# Side-chain substitutions in an antibody Fv modelled against a LysR-type helix-turn-helix protein

The starting design is an antibody Fv that lies across the helices and an N-terminal loop of its target, an HTH LysR-type domain-containing protein from a Flavobacteriales bacterium, possibly represented here by a single domain.

Target sequence: MTKGPERLQVRSRIWIDRDGRAFLGGGRVALLERIASTGSISQAARELGISYRKAWGMVEAMERAAEEPLVERDSGGRGGGGTRLTPYGRRAVKVFRQMEQQCRDRVDELMEQARL

Starting design: VH: QVQLVQSGAEVKKPGSSVKVSCKASGGTSALRAIGWVRQAPGQGLEWVGSVDSSLGETNYARKFQGRVTITADKSSNIAYMELTSLRFEDTAVYYCARMRLYDDYFRGIIYPHAMDVWGQGTTVTVSS VL: QSALTQPPSASGSPGQSVTISCTGTYNDVDAYVLISWYQQHAGKVPKLMIFEVFLQASGVPDRFSGSKSGNTASLTVSGLQAEDEADYYCSSYLAKEKLLVFGGGTKLTVL

Modelled complex:
Amino acid sequence: MTKGPERLQVRSRIWIDRDGRAFLGGGRVALLERIASTGSISQAARELGISYRKAWGMVEAMERAAEEPLVERDSGGRGGGGTRLTPYGRRAVKVFRQMEQQCRDRVDELMEQARL
Amino acid sequence: QVQLVQSGAEVKKPGSSVKVSCKASGGTSALRAIGWVRQAPGQGLEWVGSVDSSLGETNYARKFQGRVTITADKSSNIAYMELTSLRFEDTAVYYCARMRLYDDYFRGIIYPHAMDVWGQGTTVTVSS
Amino acid sequence: QSALTQPPSASGSPGQSVTISCTGTYNDVDAYVLISWYQQHAGKVPKLMIFEVFLQASGVPDRFSGSKSGNTASLTVSGLQAEDEADYYCSSYLAKEKLLVFGGGTKLTVL
Repeated sequence: MTKGPERLQVRSRIWIDRDGRAFLGGGRVALLERIASTGSISQAARELGISYRKAWGMVEAMERAAEEPLVERDSGGRGGGGTRLTPYGRRAVKVFRQMEQQCRDRVDELMEQARL
Repeated sequence: QVQLVQSGAEVKKPGSSVKVSCKASGGTSALRAIGWVRQAPGQGLEWVGSVDSSLGETNYARKFQGRVTITADKSSNIAYMELTSLRFEDTAVYYCARMRLYDDYFRGIIYPHAMDVWGQGTTVTVSS
Repeated sequence: QSALTQPPSASGSPGQSVTISCTGTYNDVDAYVLISWYQQHAGKVPKLMIFEVFLQASGVPDRFSGSKSGNTASLTVSGLQAEDEADYYCSSYLAKEKLLVFGGGTKLTVL
């Protein structure tokens, strides 16, 4: 005997490759977002529960796949130095999250039409 | 292009209930996550609660717990907010909004975080 | 609910830059990760300007930018124009509470 509402839903995840190499994915983009919000790769890593070495490796892997750097040192203005996203890095996050949302919307629609 | 059109203004007596509708057009998934926000005259924005129609989950601000019911009917593309035991201080404009979802990959959860499409608002006046 | 604190007002002259702050008081490292900013002209519906701390919503001019340091998010409006005069609200999702919260709002006046 079944009770309660239907619990079926679809989840979707995407990756963006460049020239056949992994470039962006949910974890990598989450790292970029935390770098942007903290100003520090090491602090971003701590907040995500990953090692500094792993965070740095993820940045390096993304930058190897990209035509441009995704992070840069803050030039030091009044607050001193740190790490920030380049304009390309900010665009990469925006494009990924927009594409992810549109994909989720379409897949959710398909799930509603599915008969399981 | 998603649009949200809300039901018309309501005048209610204290102790009664109101049910505001929010019809989505321009997309079938617009009702996946709908939030409700109110604004009393001269005051700021106040979160009421939300529904995720795919999970059938609702979350209500503590202030409204027990008095509010938020639902969504995906077959009609209409979301509803019902507020009961109305008080004079419930006088406000009530907005529905489509929520953007954030996939928190490291925590394995997905949650609403921003309201990117807003309804026009429904004025609810509670007076005797 | 004062989980997000904004100054009640801010002002600037045309062409200047103004920064509006939004400071979280809730002690949770996962709170305030995703800050959004809304603009509301008098008598109008709120409009999403910035989401995920720094991402500009569709159709929002580049002169609106967002940033965050610790539990303080900032909305910066550069090249201030008369049309920027409005109320500005920040919001954040509080993961442990599973709820959104708004700041109290900041009235931006263009002098």

Heavy- and light-chain residues carry the prefixes H: and L:, target residues have none, and numbering is sequential along each chain. CDR-H3 occupies the centre of the interface, with H:Tyr102 against Glu33 and Arg97, and H:Asp103 paired with Arg11 and Arg13 but close to Glu100. On one flank, CDR-H1 faces an acidic helical stretch around Asp108 and Glu109. On the other, CDR-L2 covers Ala36, Leu85, Arg90, Val93 and Lys94.

All structures and outcomes are computed from models of the interface, and none is measured. Each design is made from, and compared with, the best so far, called the parent.

## 1. H:L101H, H:Y102H and L:F54L

H:Leu101 rests against Arg104 and makes a backbone hydrogen bond with Gln101, H:Tyr102 hydrogen-bonds to Glu33 and Arg97, and L:Phe54 lies over Ala36, Leu85, Arg90 and Val93. Predicted affinity shows a steep decline from the parent, which is retained.

The variant cannot be placed reliably, so its contacts are unknown. Shrinking two well-connected aromatic residues at once may remove too much of the interface.

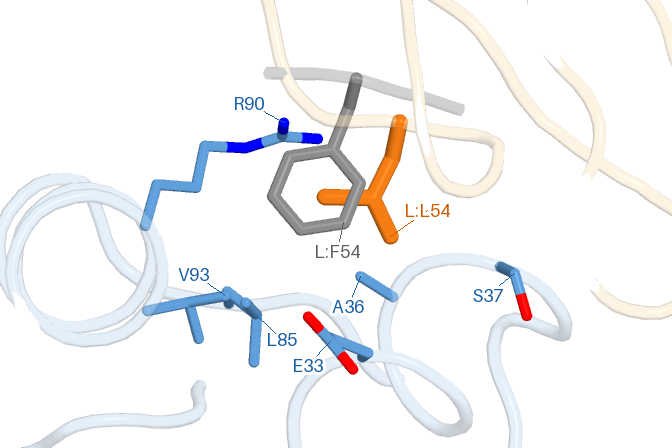
L:F54L is shown near Ala36, Leu85, Arg90 and Val93, with the old side chain gray, the new one orange and target residues blue. These views use one predicted model apiece and draw its polar contacts as dashes; the text counts only contacts that most of the models share.

## 2. H:L55R and L:V33I

H:Leu55 in CDR-H2 touches Gln9, and L:Val33 in CDR-L1 touches Arg34. The variant's modelled affinity for the target increases, and it becomes the parent.

H:Arg55 keeps the Gln9 contact, while L:Ile33, one carbon larger, reaches Ser37 as well as Arg34. Elsewhere, H:Arg32 exchanges its salt bridge with Asp108 for one with Asp105, H:Arg100 bonds to the Arg97 backbone, and H:Asp103 no longer sits close to Glu100, although H:Tyr102 loses its bond to Arg97. Fuller packing and reduced repulsion could both contribute.

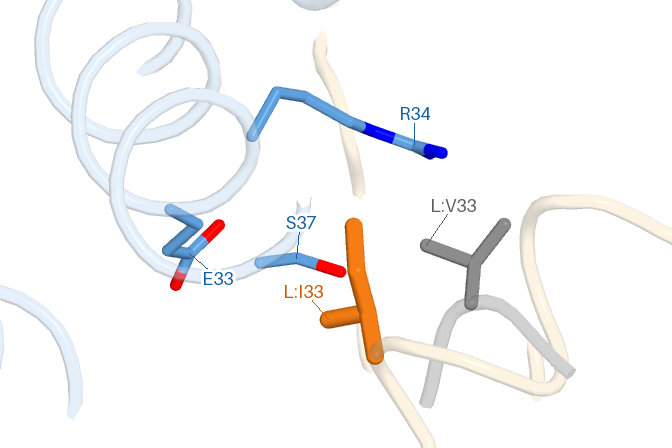
L:V33I is shown with Glu33, Arg34 and Ser37.

## 3. H:D103L and L:E52I

H:Asp103 now makes a backbone hydrogen bond with Arg97. L:Glu52 forms a salt bridge with the same arginine, but lies near the like-charged Glu33. Predicted binding strength is far lower than for the parent, and both substitutions are discarded.

H:Leu103 meets Glu100 without the backbone bond, and L:Ile52 touches Glu33. H:Arg100 also releases Arg97. Losing these polar links to Arg97 probably outweighs any relief of repulsion at Glu33.

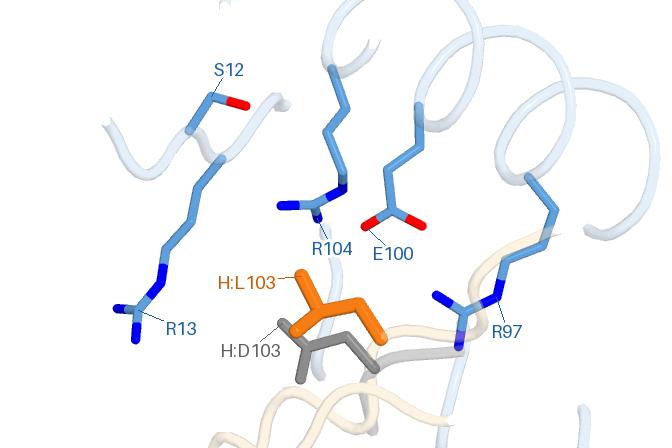
H:D103L is shown with Arg13, Arg97, Glu100 and Arg104.

## 4. H:S54W and H:R55Y

In CDR-H2, H:Ser54 only grazes Arg7 and Gln9, while H:Arg55 lies against Gln9. The prediction is a decline in affinity, so the parent stands.

H:Trp54 takes over the Gln9 contact, leaving H:Tyr55 with only a marginal approach to Arg11. The H:Arg32–Asp105 salt bridge and the H:Arg100–Arg97 bond disappear. The rings seem to add little on this polar surface, while costing a positive charge.

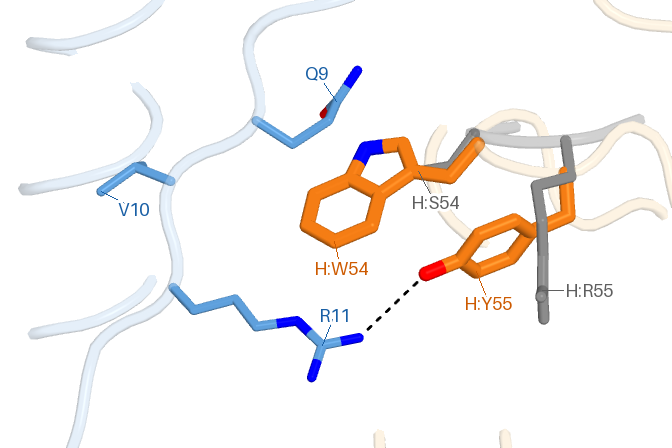
H:S54W and H:R55Y are shown with Gln9, Val10 and Arg11, the old binder laid onto the new pose.

## 5. H:L101F and L:I33M

H:Leu101 holds Gln101 through a backbone hydrogen bond, and L:Ile33 sits against Arg34 and Ser37. The variant's computed affinity decreases, and it is set aside.

H:Phe101 has no persistent partner, L:Met33 merely brushes Arg34 and Ser37, and H:Arg32 returns from Asp105 to Asp108. The ring may displace the CDR-H3 backbone, and flexible methionine may fill its site less well than compact isoleucine.

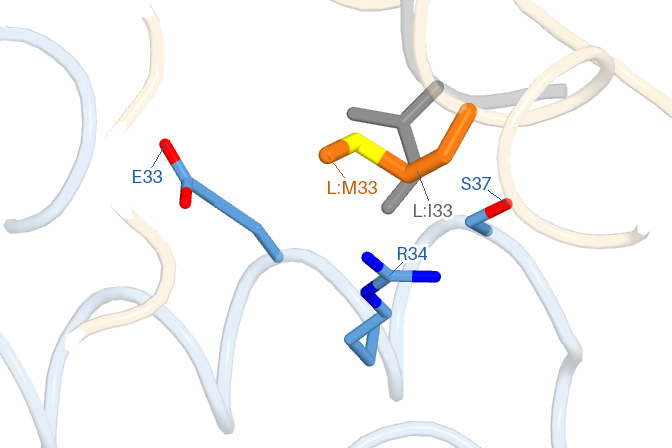
L:I33M is shown with Glu33, Arg34 and Ser37.

## 6. H:L101Q, H:D103L and L:E52I

The substituted residues supply backbone bonds from H:Leu101 to Gln101 and from H:Asp103 to Arg97, together with the L:Glu52–Arg97 salt bridge. Modelled binding strength is lower than for the parent, which is kept.

Both backbone bonds survive. H:Leu103 touches Glu100 and Arg104, L:Ile52 touches Glu33 and Arg97, and H:Tyr102 regains its bond to Arg97. This design differs from design 3 only by H:L101Q, which therefore softens the loss in this background, perhaps by letting the loop keep its hydrogen bonds. The salt bridge is still missing.

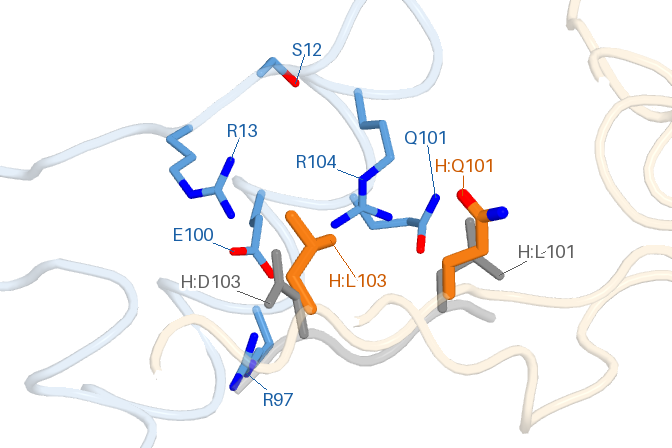
H:D103L and H:L101Q are shown with Arg97, Glu100, Gln101 and Arg104.

## 7. H:R55Y, H:R100K and H:D103L

H:Arg55 contacts Gln9. H:Arg100 lies against Gln101 and bonds to the Arg97 backbone, while H:Asp103 also hydrogen-bonds to Arg97. Predicted affinity falls sharply, and the parent is unchanged.

No dependable binding geometry emerges, so contacts cannot explain the loss or assign it to one substitution.

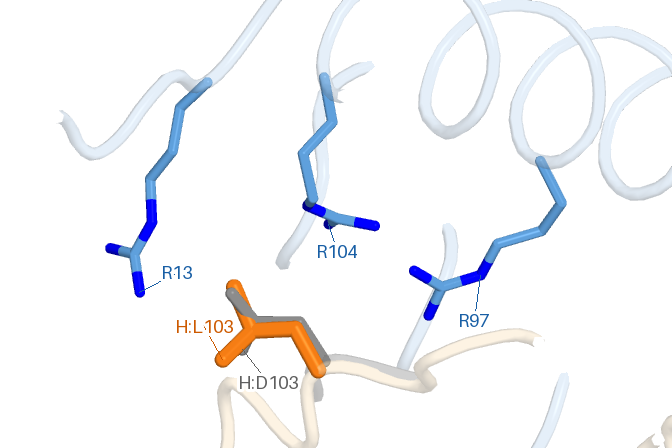
H:D103L is shown near Arg13, Arg97 and Arg104, the variant laid onto the earlier design's pose.

## 8. H:R100E, H:D103Y and L:L94A

H:Arg100 and H:Asp103 both engage Arg97, whereas L:Leu94 in CDR-L3 has no stable target contact. The variant's expected affinity decreases, and it is not carried forward.

H:Glu100 scarcely reaches Gln101. H:Tyr103 keeps the backbone bond and lies against Glu100 and Arg104, and L:Ala94 remains uninvolved. L:Glu52 and L:Leu55 both lose their hold on Arg97, a loosening that may explain the result.

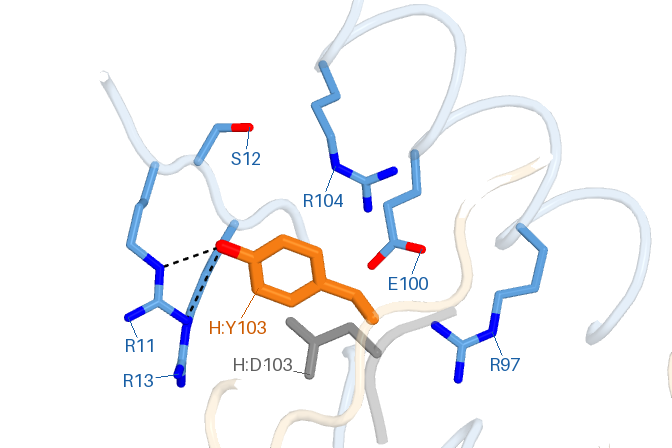
H:D103Y is shown with Arg13, Arg97, Glu100 and Arg104.

## 9. H:R55N, L:I33Y and L:Q56W

H:Arg55 touches Gln9, L:Ile33 touches Arg34 and Ser37, and L:Gln56 hydrogen-bonds to Lys94. Binding is predicted to be much weaker than for the parent, which remains in place.

H:Asn55 makes only glancing contacts. L:Tyr33 gains a hydrogen bond to Glu33 but leaves Ser37, and L:Trp56 rests on Lys94 without bonding to it. The H:Arg32–Asp105 and H:Arg100–Arg97 links are lost again, suggesting that the substitutions together disturb the wider fit.

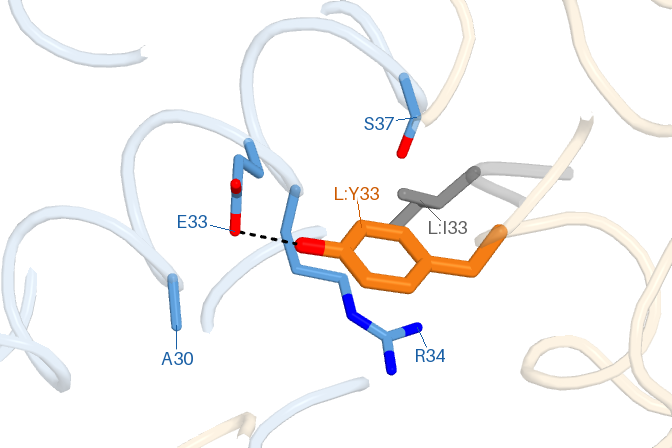
L:I33Y is shown with Ala30, Glu33, Arg34 and Ser37.

## 10. H:L31R, H:S54R and H:D103L

H:Leu31 in CDR-H1 has no lasting contact, H:Ser54 skims Arg7 and Gln9, and H:Asp103 makes its backbone bond with Arg97. Computed affinity improves, and this design becomes the parent.

Both new arginines form salt bridges with Glu112. H:Arg54 also lies along Asp108 and makes a backbone bond with Gln9, while H:Arg55 now pairs with Asp108, despite nearing Arg104. H:Leu103 retains the Arg97 bond and touches Glu100. Charge complementarity with the acidic helix is the likeliest source of the gain. H:D103L also appeared in three weaker designs, so its own contribution is unresolved.

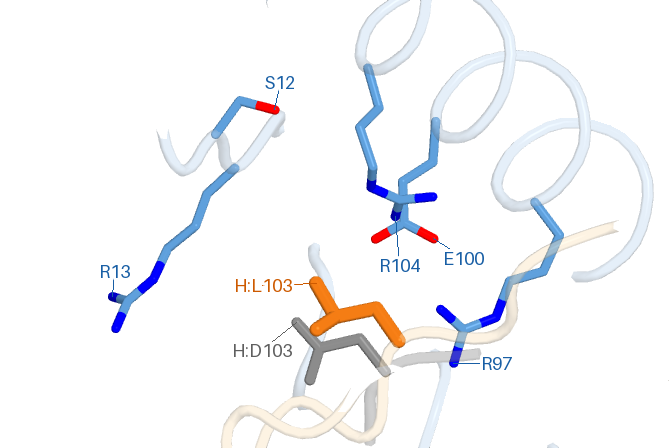
H:D103L is shown with Ser12, Arg13, Arg97, Glu100 and Arg104.

## 11. H:S29Y, H:R32Y and H:R100Y

H:Ser29 touches Asp105, H:Arg32 pairs with Asp105 and contacts Gln101, and H:Arg100 now only skirts Arg97, Gln98 and Gln101. The variant's modelled affinity decreases greatly, and it is discarded.

The Fv shifts on the target. H:Tyr29 finds no stable partner, H:Tyr32 hydrogen-bonds to Asp108, and H:Tyr100 meets Gln101. The salt bridges to Asp105 and from H:Arg54 to Glu112 are gone. Bulky neutral rings appear to be poor replacements along this acidic surface.

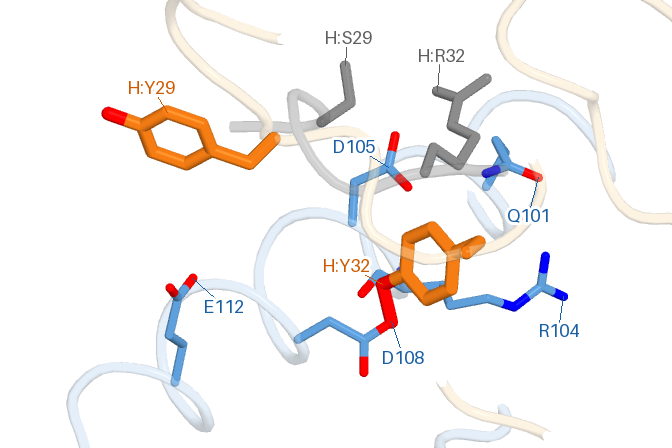
H:R32Y and H:S29Y are shown with Gln101, Asp105, Asp108 and Glu112.

## 12. H:Y102D and H:I110M

H:Tyr102 lies against, and hydrogen-bonds to, Glu33 and Arg97, while H:Ile110 contacts Arg104. Predicted binding strength is far below that of the parent, which is retained.

The model yields no trustworthy placement. Aspartate would remove the ring and could bring negative charge near Glu33. Design 1 also replaced this tyrosine and fared similarly, which points to its importance, although neither design isolates it.

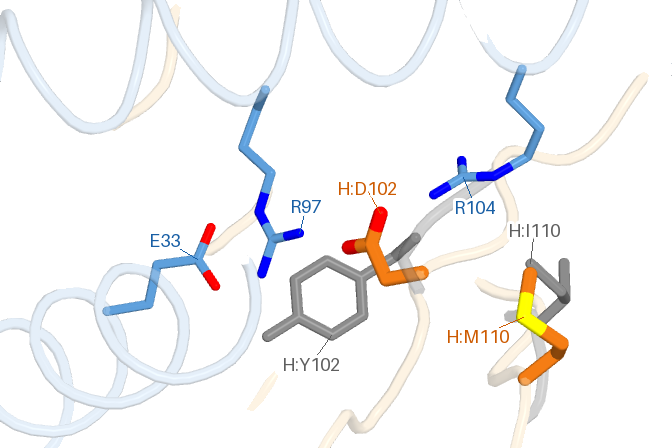
H:Y102D and H:I110M are shown with Glu33, Arg97 and Arg104.

## 13. H:T28M, H:S29K and H:L101W

H:Thr28 and H:Ser29 sit against Glu109 and Asp105, respectively, and H:Leu101 makes its backbone bond with Gln101. The computed affinity declines, leaving the parent in place.

H:Trp101 keeps that bond and covers Gln101 and Arg104. However, H:Met28 loses steady contact, H:Lys29 hardly reaches Glu109, and H:Arg55 loses Asp108. Small residues may fit this part of CDR-H1 better, even when a longer one offers a complementary charge.

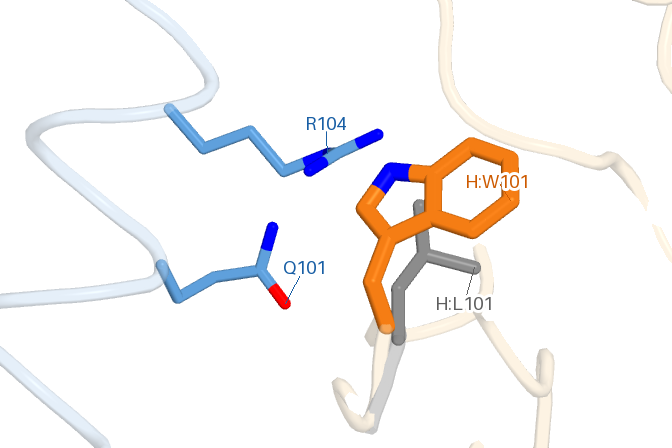
H:L101W is shown with Gln101 and Arg104.

## 14. H:L103Y, H:I110L and L:I33L

H:Leu103 touches Glu100 and makes a backbone bond with Arg97, H:Ile110 contacts Arg104, and L:Ile33 contacts Arg34. The variant's predicted affinity is roughly maintained, and the parent is kept.

H:Tyr103 preserves the backbone bond and trades the Glu100 contact for a hydrogen bond to Arg13. H:Leu110 stays on Arg104, while L:Leu33 moves to Glu33. These exchanges may be individually neutral or may offset one another.

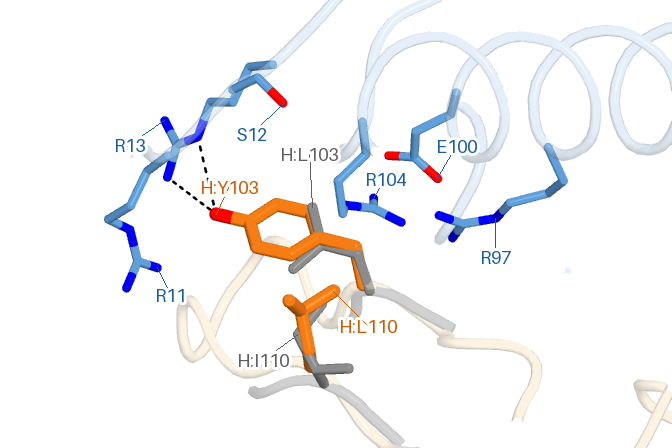
H:L103Y and H:I110L are shown with Arg13, Arg97, Glu100 and Arg104.

## 15. H:R100V, H:G108Y and H:I110L

H:Arg100 has only marginal contacts, H:Gly108 makes a backbone bond with Arg11, and H:Ile110 rests against Arg104. Modelled binding strength is higher than for the parent, and all three substitutions are carried forward.

H:Tyr108 lies along Arg11, Ser12 and Arg13 and hydrogen-bonds to the Ser12 backbone. H:Val100 remains peripheral, and H:Leu110 keeps Arg104. H:Phe106 loses Ala30 and Ile50, while H:Arg107 no longer sits near the like-charged Arg34. The tyrosine plausibly contributes most, by adding surface where glycine had no side chain, but it is not tested alone.

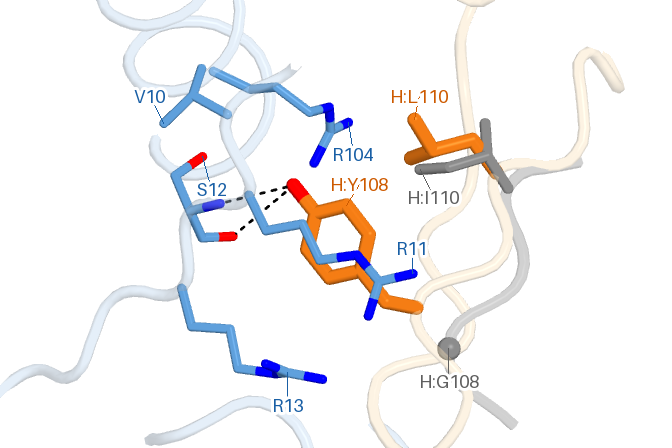
H:G108Y and H:I110L are shown with Arg11, Ser12, Arg13 and Arg104.

## The resulting design and the target's preferences

Design 15 is the best overall, with a confidently modelled interface and predicted binding far stronger than at the start. It carries H:L31R, H:S54R, H:L55R, H:R100V, H:D103L, H:G108Y, H:I110L and L:V33I.

Final design: VH: QVQLVQSGAEVKKPGSSVKVSCKASGGTSARRAIGWVRQAPGQGLEWVGSVDSRRGETNYARKFQGRVTITADKSSNIAYMELTSLRFEDTAVYYCARMVLYLDYFRYILYPHAMDVWGQGTTVTVSS VL: QSALTQPPSASGSPGQSVTISCTGTYNDVDAYILISWYQQHAGKVPKLMIFEVFLQASGVPDRFSGSKSGNTASLTVSGLQAEDEADYYCSSYLAKEKLLVFGGGTKLTVL

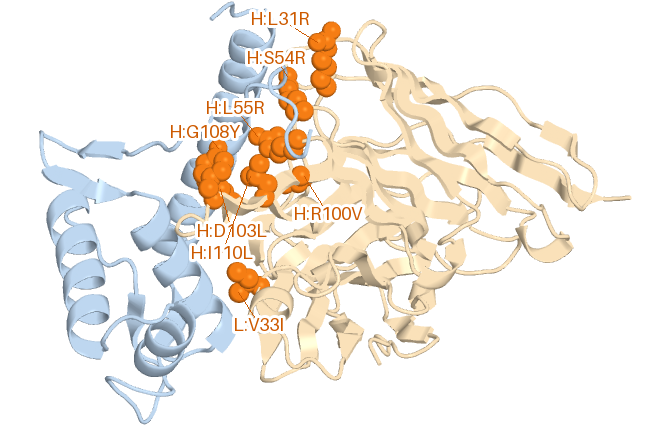
The whole final complex is shown with the target pale blue, the binder pale orange and side chains that differ from the start as orange spheres.

The predictions favor arginines at H:31, H:32, H:54 and H:55, facing Asp105, Asp108 and Glu112, with small residues beside them at H:28 and H:29. In CDR-H3, they favor H:Tyr102 between Glu33 and Arg97, and H:Tyr108 along the loop from Arg11 to Arg13. H:101 and H:103 appear to matter partly through backbone bonds to Gln101 and Arg97, with leucine suitable at both and tyrosine apparently tolerated at H:103. On the light chain, the favored designs keep a branched aliphatic residue at L:33, glutamate at L:52, phenylalanine at L:54 over Leu85 and Val93, and glutamine at L:56 beside Lys94.

Because every design combines substitutions, these assignments remain inferences. The predictions disfavor replacing H:Tyr102, loosening the polar network around Arg97, and placing bulky neutral side chains where arginines can reach the acidic helix.